Client: Which surface of the target does this nanobody cover?

Consultant: In the models, it covers a face of beta strands and the adjoining loops on a TRAM domain-containing protein from Chloroflexota. Every structure and outcome here is computed, and none comes from a binding measurement.

Client: Here is the target, possibly one domain of the full protein: MAIYKVSYVVIGRAHPGTIVNLDHRPGAGERVTLGDEDFIVVEVIDLMPPRGDFHFIHATCRPLNENEK

And here is the starting nanobody: QVQLVESGGGLVQPGGSLRLSCAASGFTFSDYLMTWVRQAPGKGPEWIADIFYDGDSIRDDSTKGRFTISRDNAKNTLYLQMTSLKPEDTALYYCTAFKFPLYGGEPSVEYRGPGTQVTVSS

The two are predicted to dock like this:
Amino acid sequence: MAIYKVSYVVIGRAHPGTIVNLDHRPGAGERVTLGDEDFIVVEVIDLMPPRGDFHFIHATCRPLNENEK
Amino acid sequence: QVQLVESGGGLVQPGGSLRLSCAASGFTFSDYLMTWVRQAPGKGPEWIADIFYDGDSIRDDSTKGRFTISRDNAKNTLYLQMTSLKPEDTALYYCTAFKFPLYGGEPSVEYRGPGTQVTVSS
């Protein structure tokens, strides 16, 4: 069973990054809620090779466009 | 200056117990994912367990619950409690510290200690 430790960061404006546990790899284009606000994932990379079932992921997010609100 | 220094290794009989320590300095210990890894002669490194800055921990199933990771952020120290030791547990045990990037463009940071030897033998 895979365990995904994901650091989310936001570009394009100030917002605190966060680290969460997921049961799946986040995908580019995915909508994610950080705090009480939604964002779109634009890039997903591995920070290191997996350790057992553990994956260490960095996901970069952007604010929603007007059409996405 | 960053340091990780492991201690508590040694020679122990099968069925015995050991508590390893990893003393940390030169960085904000409470911000780091801490990890125990072991490496036996002629083998690649084997991940044992991670413990997050908030105390969440994850263990490899191959130890079948014999090893427990913990941390004391006030003392900047990581621990590995090992019980029911077997000859197969003989290895160099070392700790690592990893900081996830939290800002765009920030590099990840990882440190590793030199390790402490555990030998399980009659």

Numbering runs sequentially along each chain, with no antibody scheme. What does I58N in CDR2 do?

Consultant: The starting design cannot be placed reliably on the target, so binder Ile58 has no contacts to describe. The variant ranks far better and becomes the current lead. Asn58 hydrogen-bonds to the backbone of target Arg51 and rests against target Phe54. Its amide probably anchors this loop in a way that a hydrocarbon cannot.

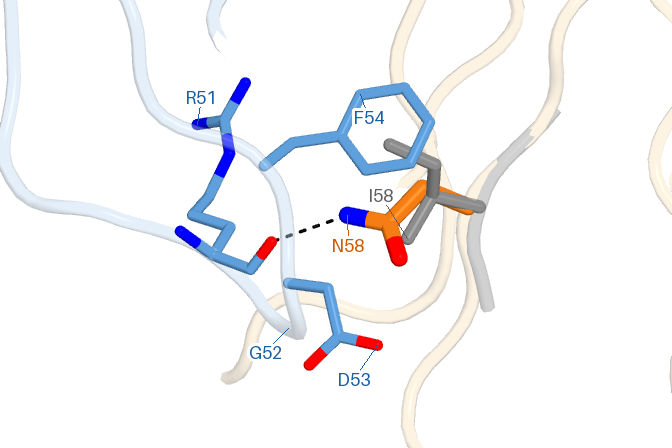
I58N near target Arg51 and Phe54, with the old binder laid onto the new pose, the old side chain gray, the new one orange and target residues blue. Each close-up shows one of several predicted models, with close polar atoms joined by dashes; only those that persist from model to model count as bonds in the text.

Client: What about N58Y at the same position?

Consultant: This replaces the amide that touches target Arg51 and Phe54, and it ranks far worse. Tyr58 meets target Lys5 and Phe54 but makes no backbone hydrogen bond. Other contacts go too, including the salt bridge from binder Asp54 to Lys5, so the large ring may also disturb its neighbors.

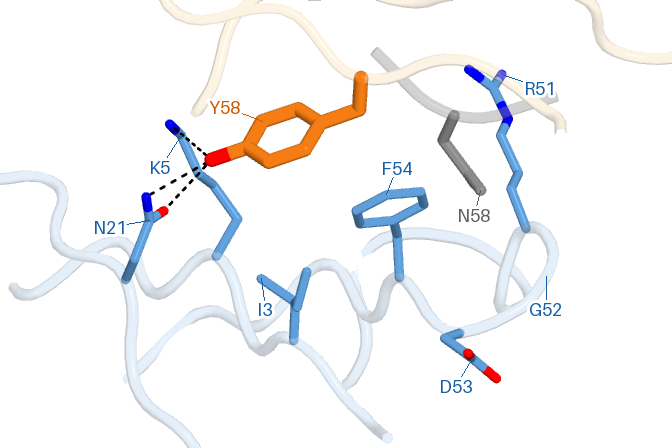
N58Y beside target Lys5, Arg51 and Phe54.

Client: And Y53L, also in CDR2?

Consultant: Binder Tyr53 lies against target Ile19. With leucine the design ranks far better, and the edit is kept. Leu53 only grazes Ile19, but binder Phe52 trades target Phe54 and Phe56 for Ile19, binder Asp54 gains a hydrogen bond to target Asn21, and binder Leu33 reaches target Met48. The benefit may come from how the surrounding residues settle.

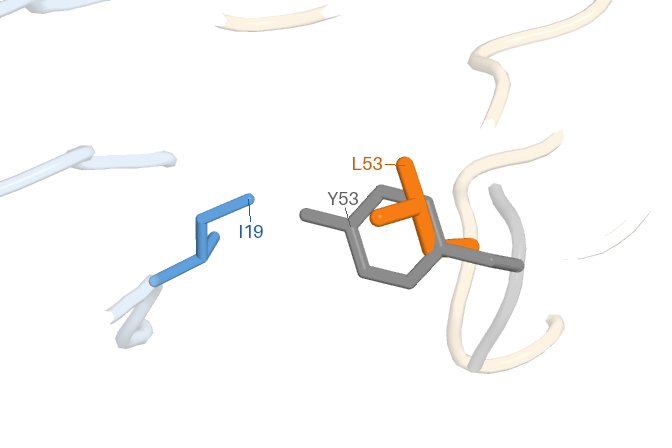
Y53L next to target Ile19.

Client: How does S57I fare?

Consultant: Binder Ser57 makes only marginal contact with target Phe54. The variant ranks better and takes over as the current lead. Ile57 is just as marginal, while binder Phe52 regains Phe54, binder Asp56 settles against target Lys5, and binder Leu33 leaves target Met48. A branched side chain might steady CDR2, but its own contacts do not explain the gain.

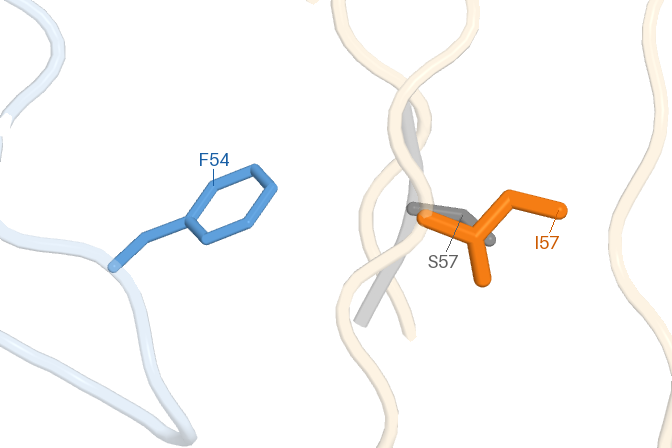
S57I near target Phe54.

Client: Moving to CDR3, what happens with F100W?

Consultant: Binder Phe100 sits among target Lys5, Ser7, Ile19 and Leu47. Tryptophan ranks worse. It keeps those partners, adds target Phe56 and hydrogen-bonds to Ser7, but binder Leu102 loses its packing against target Gly17 and Thr18. The bigger ring seems to fit at its neighbor's expense.

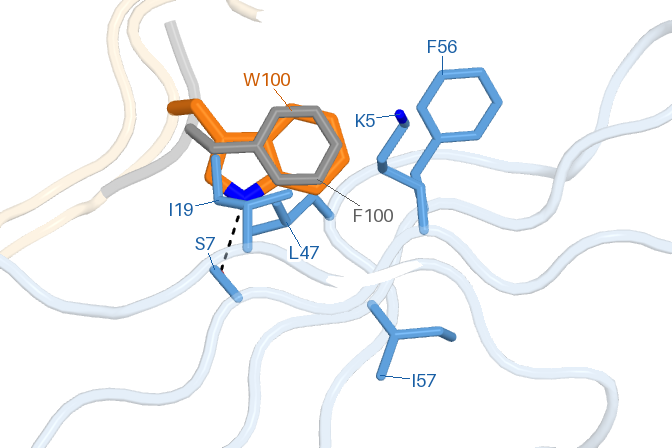
F100W among target Lys5, Ser7, Ile19, Leu47 and Phe56.

Client: What does L102H do to that neighbor?

Consultant: Binder Leu102 covers target Gly17, Thr18 and Ile19, and its backbone hydrogen-bonds to that of Gly17. The edit ranks worse. His102 retains the bond and the Gly17 contact but loses the other two residues. A flat, polar ring probably suits this patch less well than leucine.

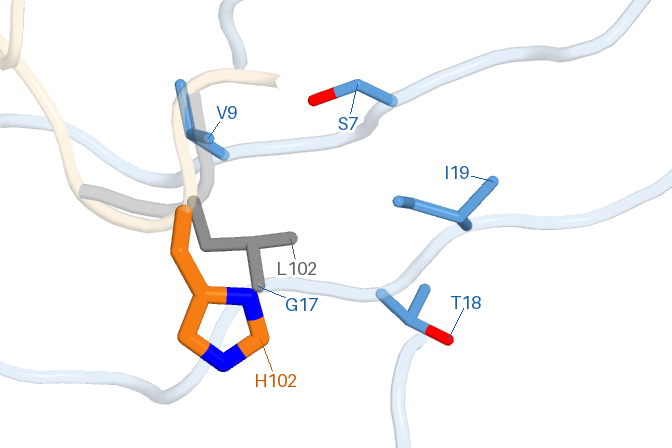
L102H beside target Gly17, Thr18 and Ile19.

Client: And P101N?

Consultant: Binder Pro101 nestles against target Leu47 and His58, with a hydrogen bond from its backbone to target Ser7. This variant ranks far worse. Asn101 merely brushes target Val9 and His58, and the Ser7 bond is gone. Proline likely supplies both a nonpolar surface and the backbone shape for that bond.

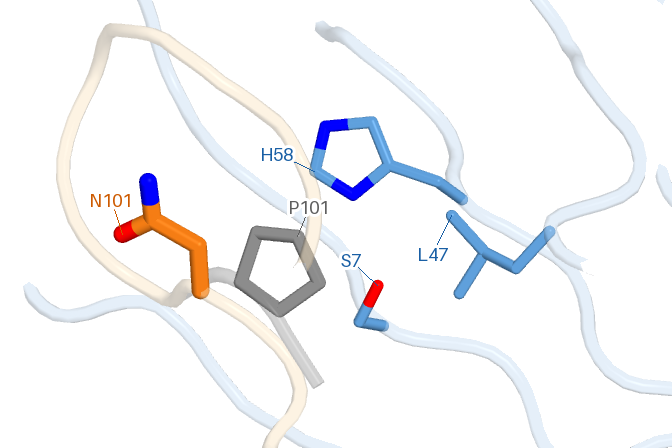
P101N near target Ser7, Leu47 and His58.

Client: How does L102Q compare with the current lead?

Consultant: It removes the leucine lying over target Gly17, Thr18 and Ile19, and ranks worse. Gln102 keeps only the backbone hydrogen bond to Gly17. Since that bond survives, the cost probably lies in the lost side-chain packing.

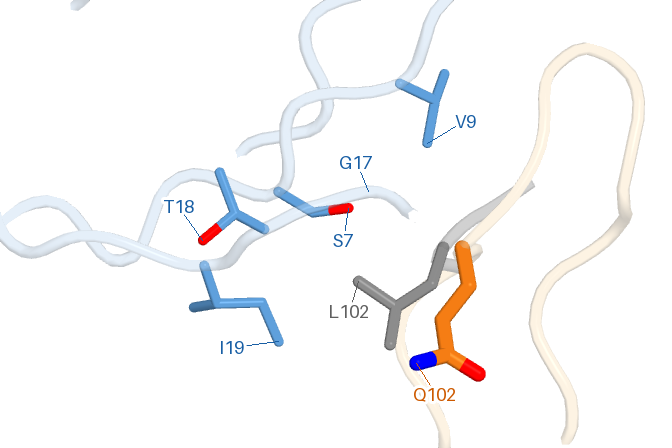
L102Q alongside target Gly17, Thr18 and Ile19.

Client: Back in CDR2, what about D50N?

Consultant: Binder Asp50 forms a salt bridge with target Arg51. The neutral amide ranks worse. Asn50 has only glancing contact with target Arg51, Phe54 and Phe56, and binder Trp47 comes away from target Gly52. Aspartate and asparagine are almost the same size, which points to charge as the useful feature.

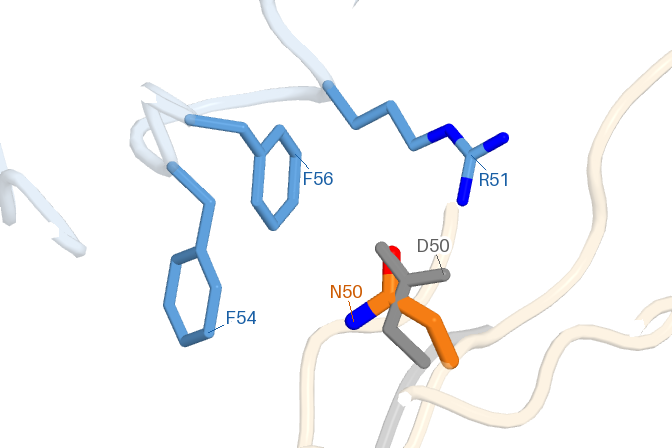
D50N near target Arg51, Phe54 and Phe56.

Client: What is the prediction for D54H?

Consultant: Binder Asp54 pairs with the charge of target Lys5 and hydrogen-bonds to target Asn21. With histidine, the design ranks far worse. His54 finds no stable partner, and binder Leu102 slips off target Thr18. A mostly neutral ring is presumably a poor substitute for a carboxylate beside lysine.

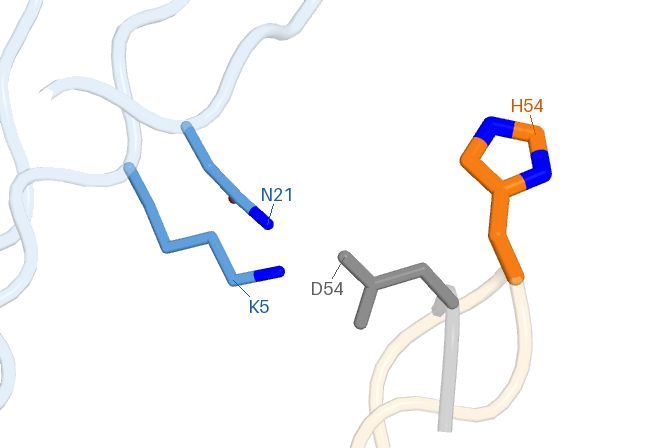
D54H near target Lys5 and Asn21.

Client: And L33M in CDR1?

Consultant: Binder Leu33 leans on target Phe56. The variant ranks about the same, so leucine stays. Met33 holds Phe56 and also reaches target Met48. Either hydrophobic side chain appears adequate, and an added contact need not improve a design.

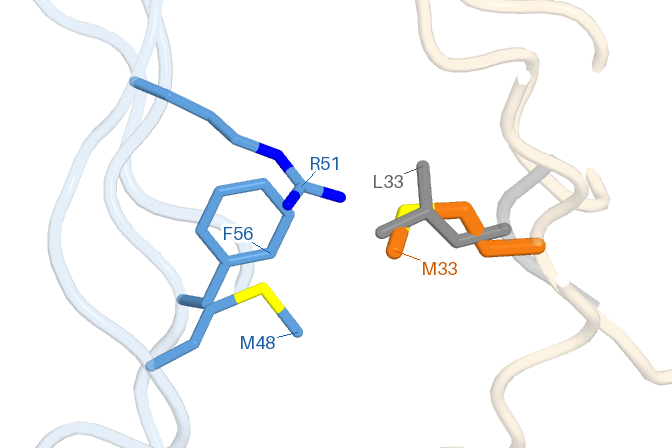
L33M beside target Met48 and Phe56.

Client: What happens if N58I puts the starting residue back?

Consultant: In the current lead, binder Asn58 hydrogen-bonds to the backbones of target Arg51 and Asp53 and touches target Phe54. The reversal ranks far worse. Ile58 still touches Phe54, but both bonds vanish, and binder Trp47 loses target Gly52. As with tyrosine, packing alone seems unable to replace the amide's hold on the loop.

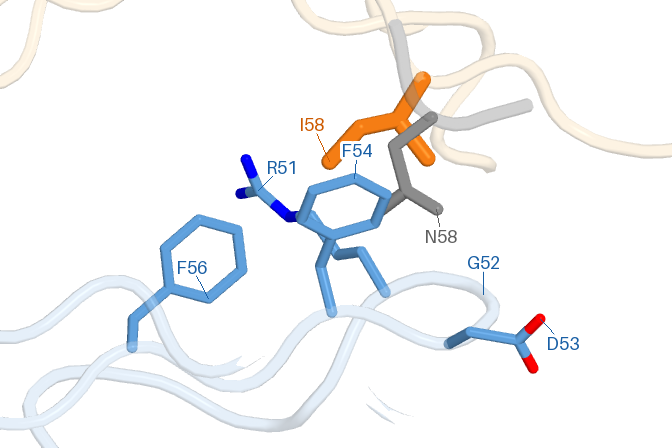
N58I beside target Arg51, Gly52, Asp53 and Phe54.

Client: Where does L102K land?

Consultant: Binder Leu102 again starts against target Gly17, Thr18 and Ile19. Lysine ranks worse. Like glutamine, it preserves just the backbone bond to Gly17, suggesting that a flexible chain with a charged tip cannot stand in for leucine's branched, nonpolar end.

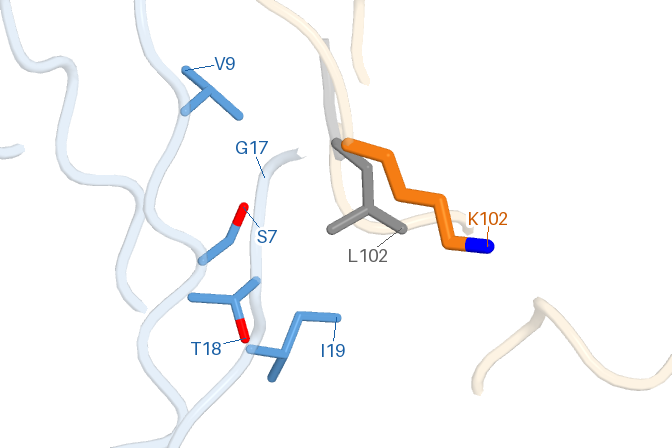
L102K near target Gly17, Thr18 and Ile19.

Client: And G104P, further along CDR3?

Consultant: Binder Gly104 scarcely reaches target Val9 and Ile11. This variant ranks better and is now the current lead. Pro104 presses against both residues. Its ring probably covers hydrophobic surface that glycine leaves open, and it may also stiffen the loop.

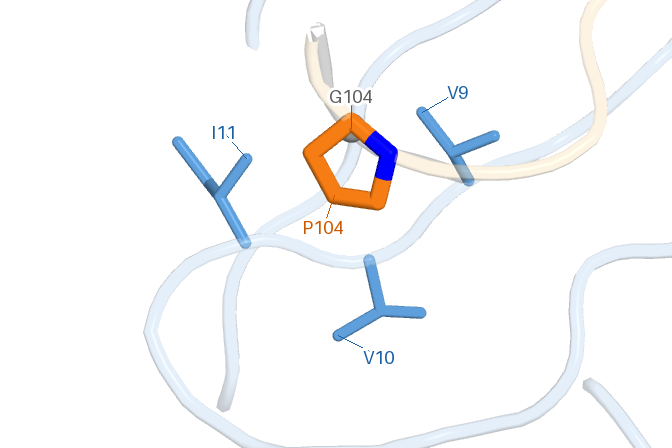
G104P beside target Val9, Val10 and Ile11.

Client: What does D54E do?

Consultant: Binder Asp54 still engages target Lys5 and Asn21. The ranking is essentially unchanged, and aspartate is retained. Glu54 keeps the salt bridge, while binder Asp56 takes over the hydrogen bond to Asn21. Taken with the histidine variant, this suggests that negative charge matters more here than exact length.

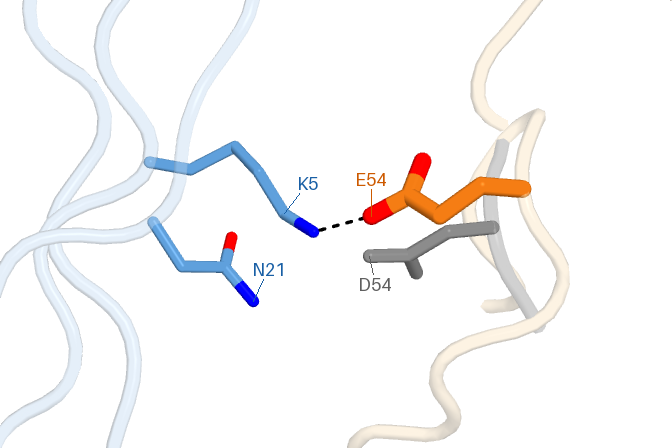
D54E alongside target Lys5 and Asn21.

Client: How about F98R in CDR3?

Consultant: Binder Phe98 rests on target Leu47 and Met48. Arginine ranks worse there. It keeps Met48 but loses Leu47, and a new contact between binder Leu33 and Met48 does not compensate. These nonpolar target residues likely prefer an aromatic ring to a charged group.

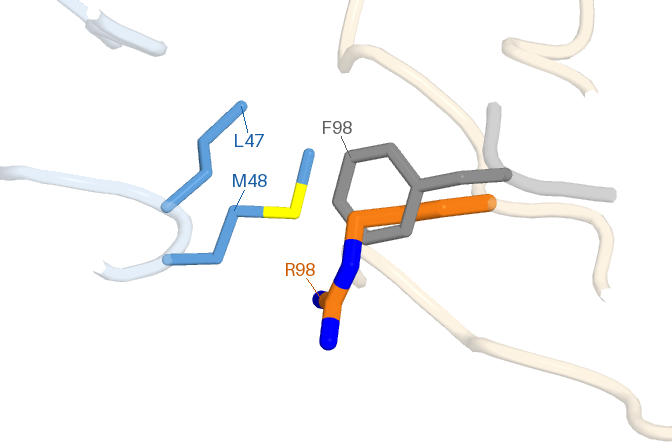
F98R next to target Leu47 and Met48.

Client: And L102P?

Consultant: In the current lead, binder Leu102 lies along target Gly17, Thr18 and Ile19. The proline variant ranks far worse. Pro102 touches target Leu47 instead, and the hydrogen bonds from binder Pro101 to target Ser7 and from binder Asp54 to target Asn21 disappear. Consecutive prolines may reshape CDR3 and shift the binder, which would explain a greater cost than the polar replacements carry.

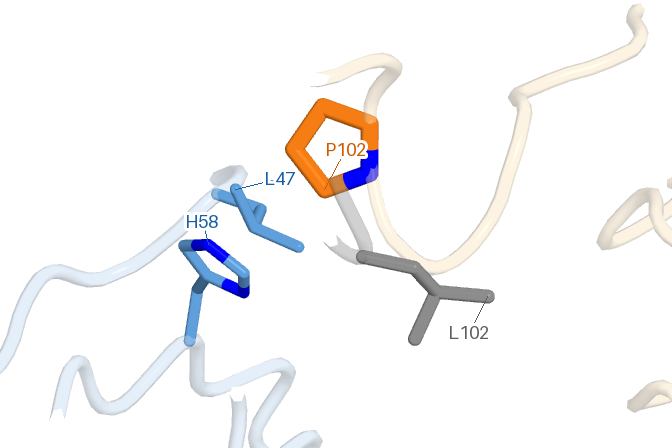
L102P near target Leu47 and His58, with the old binder laid onto the new pose.

Client: What comes of F100G?

Consultant: Binder Phe100 now contacts target Lys5, Ser7, Ile19, Leu47 and Phe56. Without its ring, the design ranks far worse. Gly100 only skims Ser7 and Leu47, probably leaving a hollow in the interface and a looser loop. With tryptophan also ranking lower, phenylalanine looks well sized for this spot.

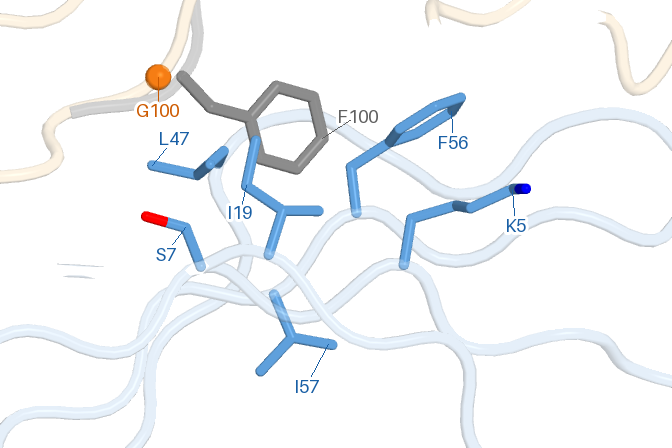
F100G among target Lys5, Ser7, Ile19, Leu47 and Phe56.

Client: Which design is best overall?

Consultant: The one carrying I58N, Y53L, S57I and G104P. It ranks far better than the start, and its interface is predicted with confidence. Its sequence is: QVQLVESGGGLVQPGGSLRLSCAASGFTFSDYLMTWVRQAPGKGPEWIADIFLDGDINRDDSTKGRFTISRDNAKNTLYLQMTSLKPEDTALYYCTAFKFPLYPGEPSVEYRGPGTQVTVSS

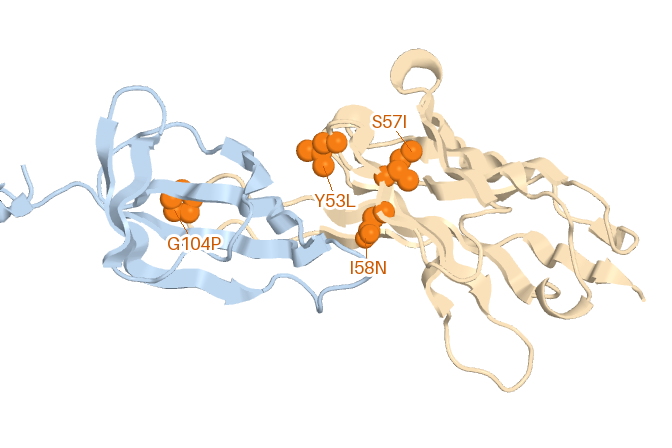
The whole final complex, with the target pale blue, the binder pale orange and the side chains that differ from the start as orange spheres.

Client: So what does this target want from a binder?

Consultant: The predictions favor a nonpolar CDR3 fitted closely to the target. Binder Phe100 fills the space between target Ile19, Leu47 and Phe56, and binder Pro101 presents its backbone to target Ser7. Around them, binder Phe98 covers target Leu47 and Met48, binder Leu102 covers target Gly17 to Ile19, and binder Pro104 covers target Val9 and Ile11.

In CDR2 they favor specific polar partners: aspartate at binder position 50 for target Arg51, either acid at 54 for target Lys5, and asparagine at 58 for the backbone of target Arg51 and Asp53. Binder Leu53 and Ile57 are preferred too, perhaps for indirect reasons, while position 33 accepts leucine or methionine.

They disfavor removing either of those negative charges, replacing binder Asn58 with a bulky hydrophobic residue, or putting polar side chains at binder positions 98, 101 and 102. Position 100 fares worse with either glycine or tryptophan. Proline depends on its place: the predictions favor it at 101 and 104, and weigh heavily against it at 102.